Side-chain changes in a minibinder against a phage tail protein

The target is a tail protein, or possibly one domain of it, from an unclassified Caudoviricetes phage: MKLSDIQPESDLKQLLLSGGITEQIYARGERPSSSLPKEFIDIALNGSINRQTTDRGIYRCIVSLTINVALKANDSINTTRESILFKKVEDIIEGSGRFFTTPNNTVFYGKSITAGYSSTVINIGYNIY

The starting binder is a helical miniprotein of 78 residues: SLNAQFAGPVKLDAESSAEDRAELREQLPNYSLRQQMEILRFIDEQADAQRGRMSEKLYRDLKRVVRDQKREVERAMQ

This is the structural model for those sequences.
Amino acid sequence: MKLSDIQPESDLKQLLLSGGITEQIYARGERPSSSLPKEFIDIALNGSINRQTTDRGIYRCIVSLTINVALKANDSINTTRESILFKKVEDIIEGSGRFFTTPNNTVFYGKSITAGYSSTVINIGYNIY
Amino acid sequence: SLNAQFAGPVKLDAESSAEDRAELREQLPNYSLRQQMEILRFIDEQADAQRGRMSEKLYRDLKRVVRDQKREVERAMQ
């Protein structure tokens, strides 16, 4: 596999879709400029794609995944809905054999990222063969 | 359903608990009982981690919703 064939954001998006995620998933540049759905996922490459061995085509990178869930009617965080979506995502990733999560790679941002939403960021490792 | 903003703060809190129960009833049947238990344990942990970001009433109500659902799942597993 050549570096130019590596599309980490698209690969993660396709994994989640094939795993049964029905919520909207936005890779870089895909977010609509207007209304956002009640629940959605952003995906972005975090940093560079690093060679793991010499020229054998094994690479590794980190992909940031953000879970966004609209606030409840009283403007409070919807912990139940965030948690269900988080668990769905985590199970799909850990079942993939090539994407993986690590302890303490999850950051809860609450309301500080997207107005009207509560957000959690998960940093996901990707081994690329 | 849309709740009018003319309802007092007590009604808004009640709707939040109803939203949590409705979410669980809608989503949990998509999972095996073991997976439902894992989800509920995770929600319980997240409520504790996020406690400083919610009112005491919201925290207590969420914990009660989760506890009630855990008991239902445990009974079904027997």

The site consists of a target loop from Lys72 to Asn78, the helix that follows it, and nearby strand residues including Phe108, Tyr109 and Thr120. On the binder's second helix, Asp20 and Glu23 form salt bridges with target Lys72 and Arg81, respectively. Its third helix lies against target Ile77, Ser83 and Phe86, and its fourth reaches target Thr79.

All structures and binding effects here are computational predictions, not experimental measurements. Each mutant of the binder is made from and compared with the reference, the best design so far, which is initially the starting sequence.

The first mutant changes leucine 24 to tyrosine, on the second helix, where the leucine rests against target Thr80. Per the model, this probably lowers affinity, and leucine stays. The mutant cannot be placed reliably on the target, so its contacts are unknown, but a bulky phenol ring may fit poorly in the leucine's space.

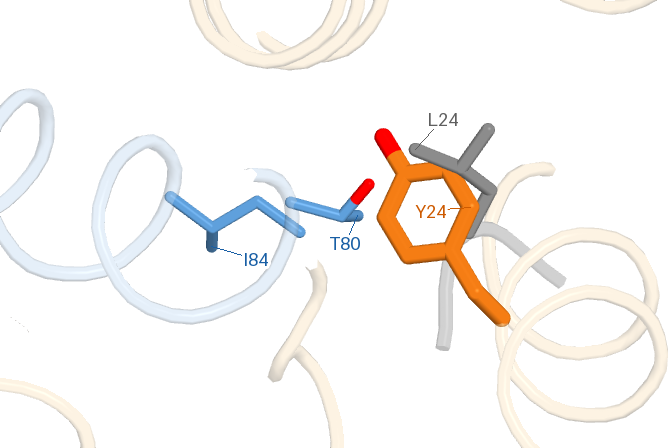
Leucine 24 (gray) to tyrosine (orange), overlaid on the reference pose, with target Thr80 and Ile84 (blue). In every panel, a dashed line is a polar contact in that particular model; the text counts only contacts that most of the models share.

Changing arginine 53 to threonine alters a binder loop residue that grazes target Phe108. The modelled complex seems more loosely bound, and the change is dropped. Its geometry is uncertain, though a short threonine plausibly cannot reach the aromatic ring as arginine does.

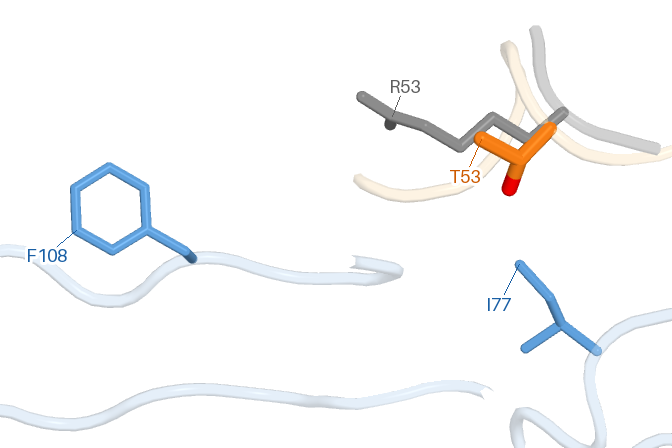
Arginine 53 to threonine, with target Ile77 and Phe108.

On the third helix, changing phenylalanine 42 to glutamine replaces a ring that lies against target Ser83 and Phe86. Binding is expected to decrease relative to the reference, which stands. No dependable structure emerges, but a polar amide is probably a poor substitute for a ring beside another aromatic residue.

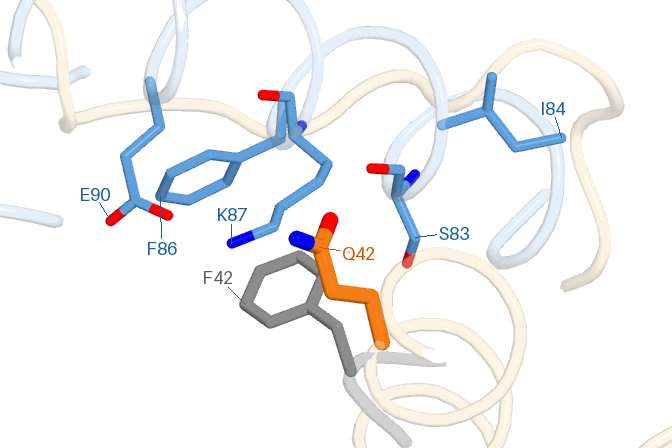
Phenylalanine 42 to glutamine, overlaid on the reference pose, with target Ser83, Phe86 and Lys87.

Another mutant changes phenylalanine 42 to methionine, again at the contact with target Ser83 and Phe86. The predicted effect is unfavorable, and phenylalanine stays. The new contacts are unresolved. Since methionine is also nonpolar, the result suggests that shape matters here as well as hydrophobicity.

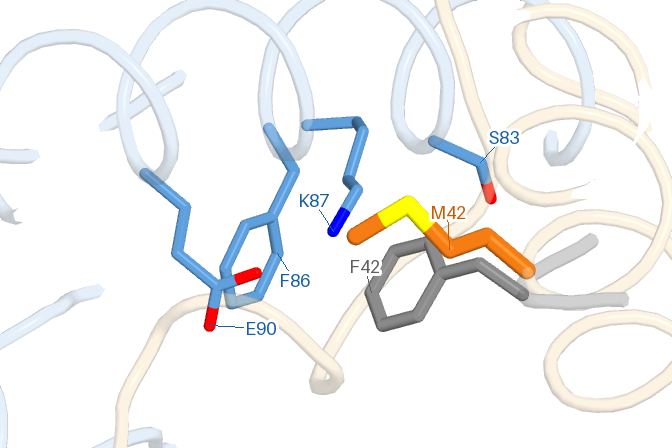
Phenylalanine 42 to methionine, overlaid on the reference pose, with target Ser83, Phe86 and Lys87.

A double mutant changes aspartate 20 to asparagine and glutamine 50 to arginine. The aspartate pairs with target Lys72 and hydrogen-bonds to Thr80, while the glutamine, on the third helix, touches target Ile77. The pair is computed to be unfavorable for binding and is set aside. Asparagine lacks the charge for a salt bridge, a possible cost, but the binding mode is unclear and this mutant cannot separate the two effects.

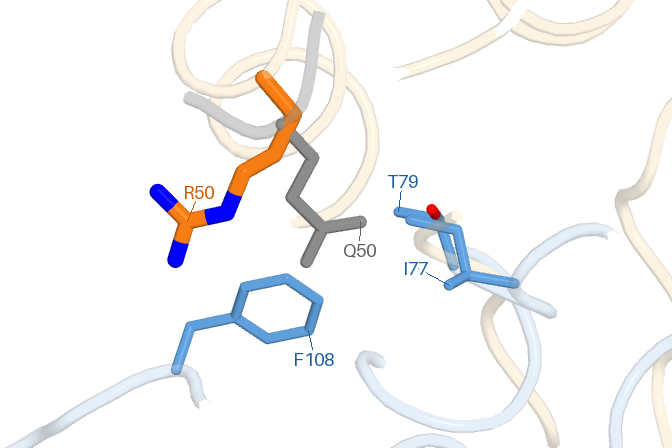
Glutamine 50 to arginine, overlaid on the reference pose, with target Ile77, Thr79 and Phe108.

Changing glutamine 46 to glutamate affects a third-helix residue in light contact with target Thr79 and Ser83. The model indicates that affinity probably falls, so glutamine remains. There is no trustworthy placement to inspect. The side chains are nearly identical in shape, which points to the added negative charge or the lost hydrogen-bond donor.

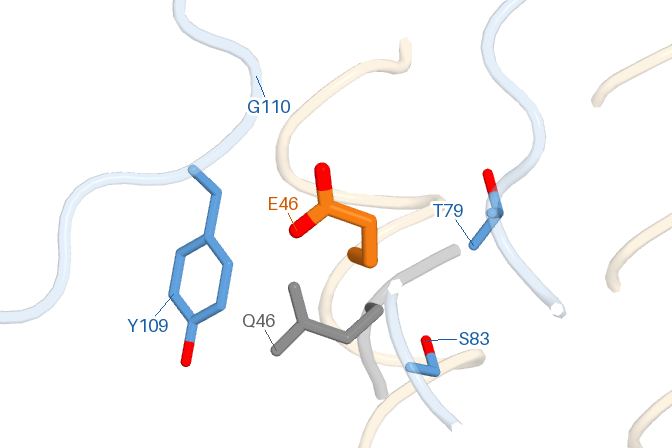
Glutamine 46 to glutamate, with target Thr79, Ser83, Tyr109 and Gly110.

The next mutant changes aspartate 20 to isoleucine and arginine 53 to glutamate. The aspartate bonds to target Lys72 and Thr80, and the arginine brushes target Phe108. With both changes, the predicted complex seems looser, and neither is kept. Its arrangement is undetermined. Isoleucine cannot reproduce the aspartate's polar bonds, and glutamate reverses a charge, so either could be responsible.

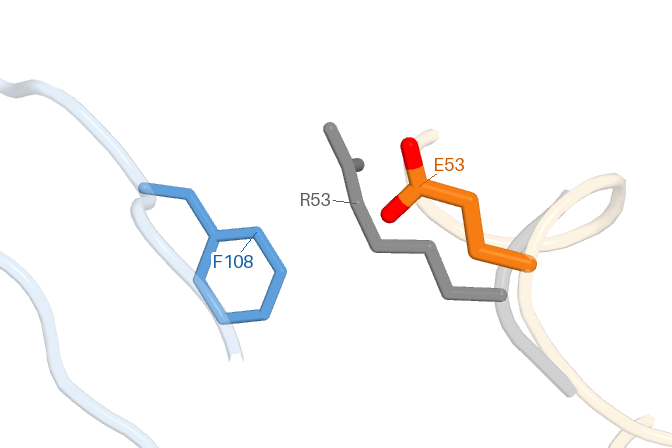
Arginine 53 to glutamate, overlaid on the reference pose, with target Phe108.

Changing phenylalanine 42 to isoleucine places an aliphatic side chain where the ring meets target Ser83 and Phe86. Binding is expected to weaken, and the change is discarded. No clear binding mode results. Isoleucine branches close to the backbone and probably cannot stand in for the broad, flat face of a ring.

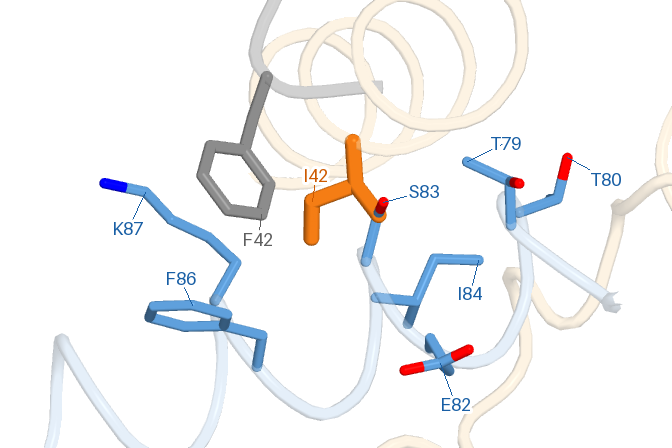
Phenylalanine 42 to isoleucine, overlaid on the reference pose, with target Ser83, Phe86 and Lys87.

Glutamate 19 to leucine is paired with glutamate 38 to aspartate. Binder Glu19, on the second helix, just reaches target Lys72 and Ala73, and binder Glu38, on the third, just reaches target Lys87. The prediction is unfavorable, leaving the reference unchanged. New contacts cannot be assigned, and either position could account for the loss, since removing or shortening an acidic side chain near a lysine might reduce electrostatic attraction.

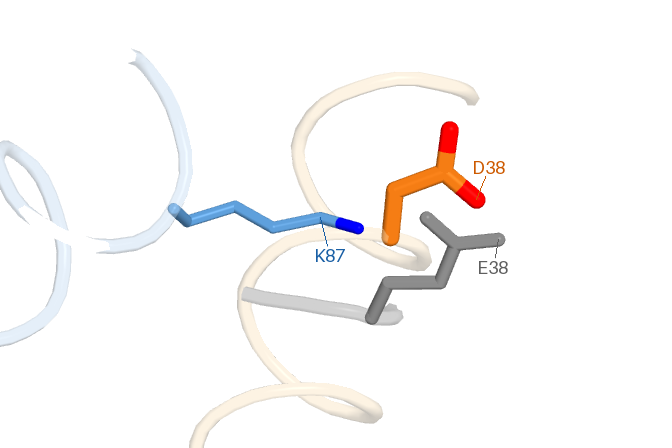
Glutamate 38 to aspartate, with target Lys87.

Phenylalanine 42 to glutamine now appears with glutamate 45 to glutamine. The ring meets target Ser83 and Phe86, whereas the glutamate, a turn along the same helix, has no lasting target contact. The combination is predicted to be unfavorable for binding and is dropped. Its contacts are uncertain, but the second change evidently does not make up for the missing ring.

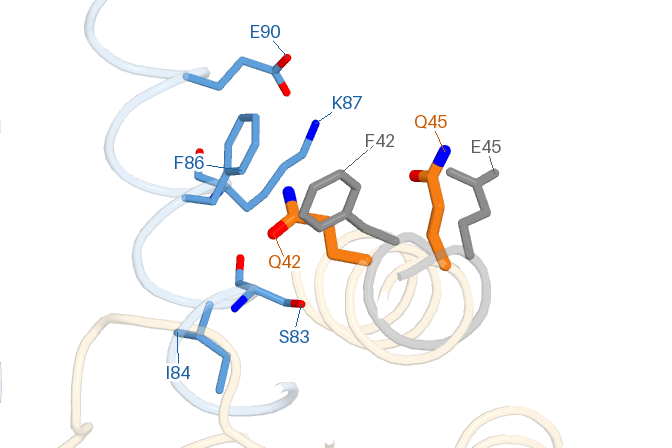
Phenylalanine 42 and glutamate 45 to glutamine, overlaid on the reference pose, with target Ser83, Phe86 and Lys87.

Another mutant changes aspartate 13 to glutamate and phenylalanine 42 to tryptophan. The aspartate, on the second helix, skims target Asn74, and the phenylalanine meets target Ser83 and Phe86. Per the model, the pair probably lowers affinity, so the reference stands. The structure is unsettled. Tryptophan may be too large, although its effect is not isolated.

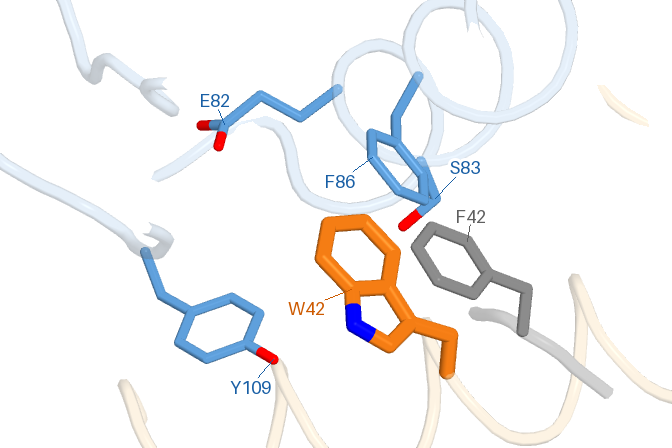
Phenylalanine 42 to tryptophan, with target Glu82, Ser83, Phe86 and Tyr109.

Changing glutamine 50 to asparagine shortens the side chain that leans on target Ile77. The modelled complex seems less tightly bound, and glutamine stays. Without a reliable structure, one can only infer that the amide needs its longer stem to reach the target.

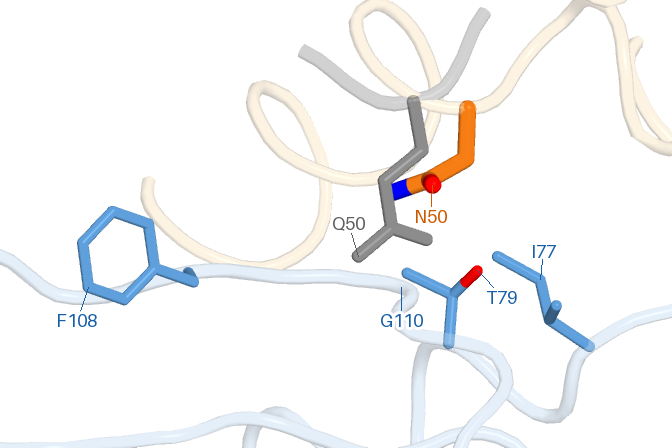
Glutamine 50 to asparagine, with target Ile77, Thr79, Phe108 and Gly110.

Changing glutamine 50 to serine puts a small hydroxyl side chain at the same contact with target Ile77. Binding is expected to decrease, and the reference is retained. Placement is again doubtful, but the result agrees with a need for length here.

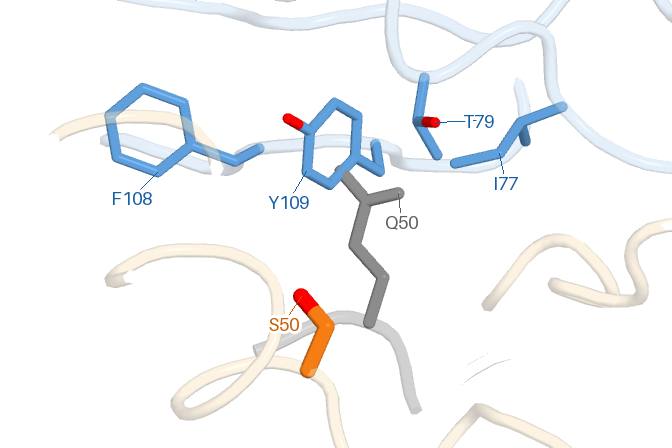
Glutamine 50 to serine, with target Ile77, Thr79, Phe108 and Tyr109.

On the fourth helix, leucine 58 to methionine is combined with lysine 70 to methionine. The leucine only grazes target Asn74 and Ser76, and the lysine has no persistent target contact. The predicted effect is favorable, and this mutant becomes the reference. Binder Met58 settles against target Ser76, while binder Met70 still has no steady partner and binder Tyr31 loses contact with target Lys88. A flexible methionine may suit the target loop better than leucine, but neither change can be credited alone.

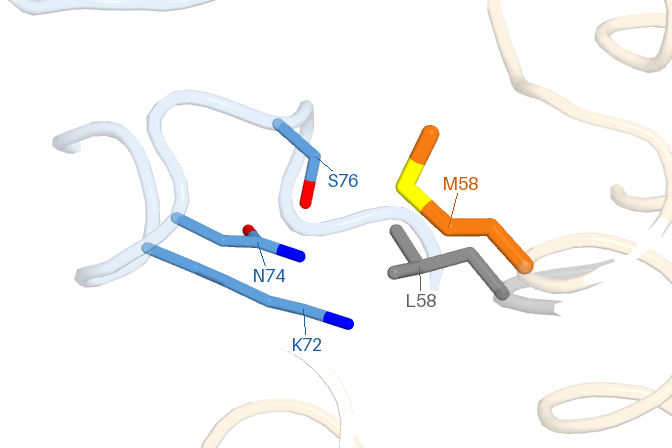
Leucine 58 to methionine, with target Lys72, Asn74 and Ser76.

The next mutant changes glutamine 50 to arginine. In the new reference, the glutamine touches target Ile77 and Tyr109 and hydrogen-bonds to Thr79. The change is computed to be strongly favorable for binding and is carried forward. Binder Arg50 lies along target Ile77, Thr79, Glu82 and Phe108, forming a salt bridge with Glu82 and a hydrogen bond to Thr120, while binder Arg53 leaves target Ile77. Arginine probably supplies both a long stem for packing and a complementary charge. Its earlier result alongside asparagine 20 may reflect that companion change or the absence of the methionines.

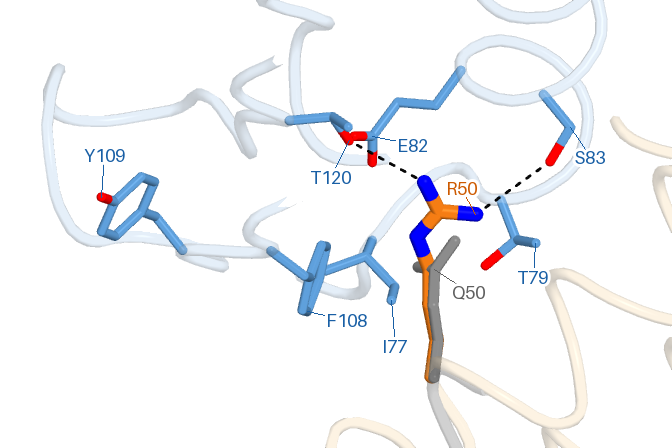
Glutamine 50 to arginine, with target Ile77, Thr79, Glu82, Phe108 and Thr120.

Serine 16 to alanine is paired with arginine 50 to methionine. The serine, on the second helix, hydrogen-bonds to target Lys72, and the arginine bonds to target Glu82 and Thr120. Per the model, affinity probably drops, and neither change is kept. Binder Ala16 merely touches target Lys72, and binder Met50 moves to target Tyr109 and Gly110. Binder Gln46 trades target Ser83 and Phe86 for Tyr109. New hydrogen bonds from binder Glu19 to the target Ala73 backbone and from binder Gln27 to target Lys88 apparently do not repay the lost polar bonds.

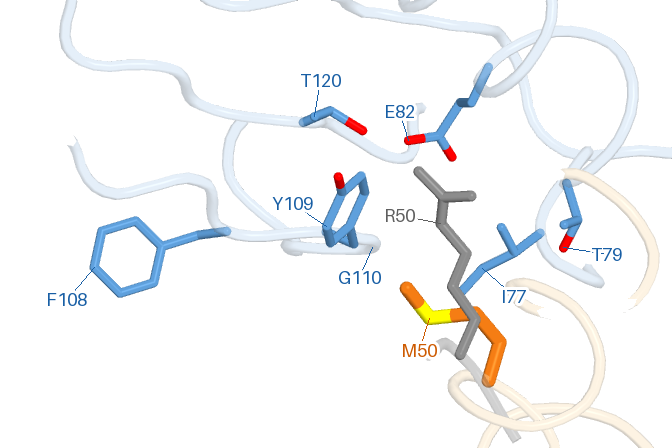
Arginine 50 to methionine, with target Glu82, Tyr109, Gly110 and Thr120.

Changing glutamine 27 to proline alters a second-helix residue resting on target Ile84. The modelled complex seems far more loosely bound, and glutamine stays. Proline still touches target Ile84, but the binder shifts. Its Ser16 loses the hydrogen bond to target Lys72, its Asp20 loses the one to target Thr80, and its Glu23 no longer rests on that threonine. Hydrogen bonds form instead from binder Glu23 to target Asn78 and from binder Arg50 to target Thr79. Proline lacks a backbone amide hydrogen and probably distorts the helix.

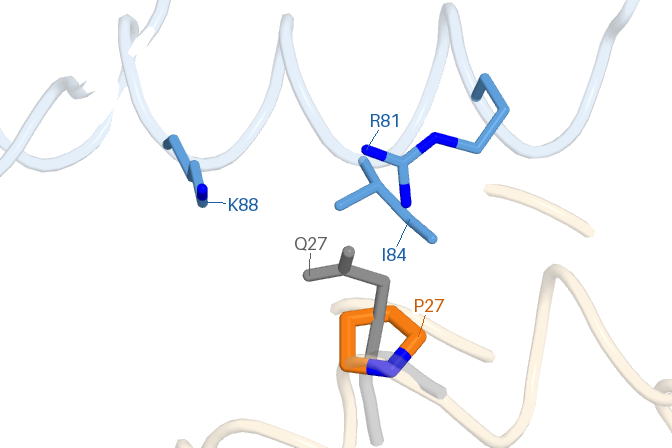
Glutamine 27 to proline, with target Arg81, Ile84 and Lys88.

The best design carries Arg50, Met58 and Met70. Its interface is modelled with confidence, and it is predicted to bind far better than the start: SLNAQFAGPVKLDAESSAEDRAELREQLPNYSLRQQMEILRFIDEQADARRGRMSEKMYRDLKRVVRDQMREVERAMQ

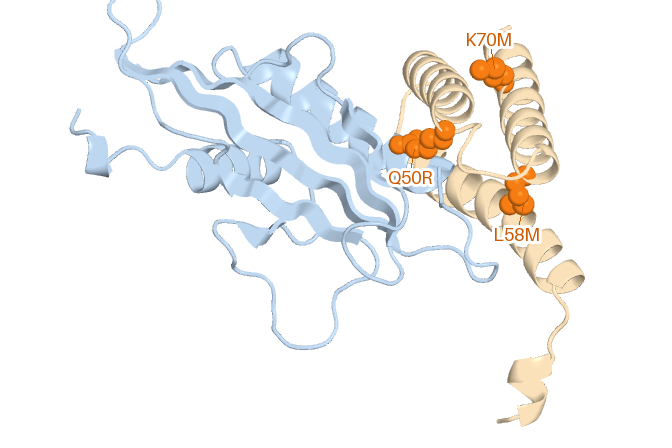
The final complex, with the target pale blue, the binder pale orange and the side chains that differ from the start as orange spheres.

The predictions favor a long, positively charged side chain at binder position 50, where arginine reaches target Glu82 and Thr120. At binder position 42 they favor phenylalanine, set against target Ser83, Phe86 and Lys87. They also favor an intact second helix, with Ser16 and Asp20 bonding to target Lys72 and a leucine at position 24 beside target Thr80. Binder Glu23 pairs with target Arg81, though its contribution is untested. Binder Gln46 and Arg53 are worth retaining, and the methionines at 58 and 70 are supported as a pair, with only Met58 steadily touching the target. The binder changes to avoid are short side chains at 50, replacements for the phenyl ring at 42, tyrosine at 24, glutamate at 46 and, above all, proline at 27.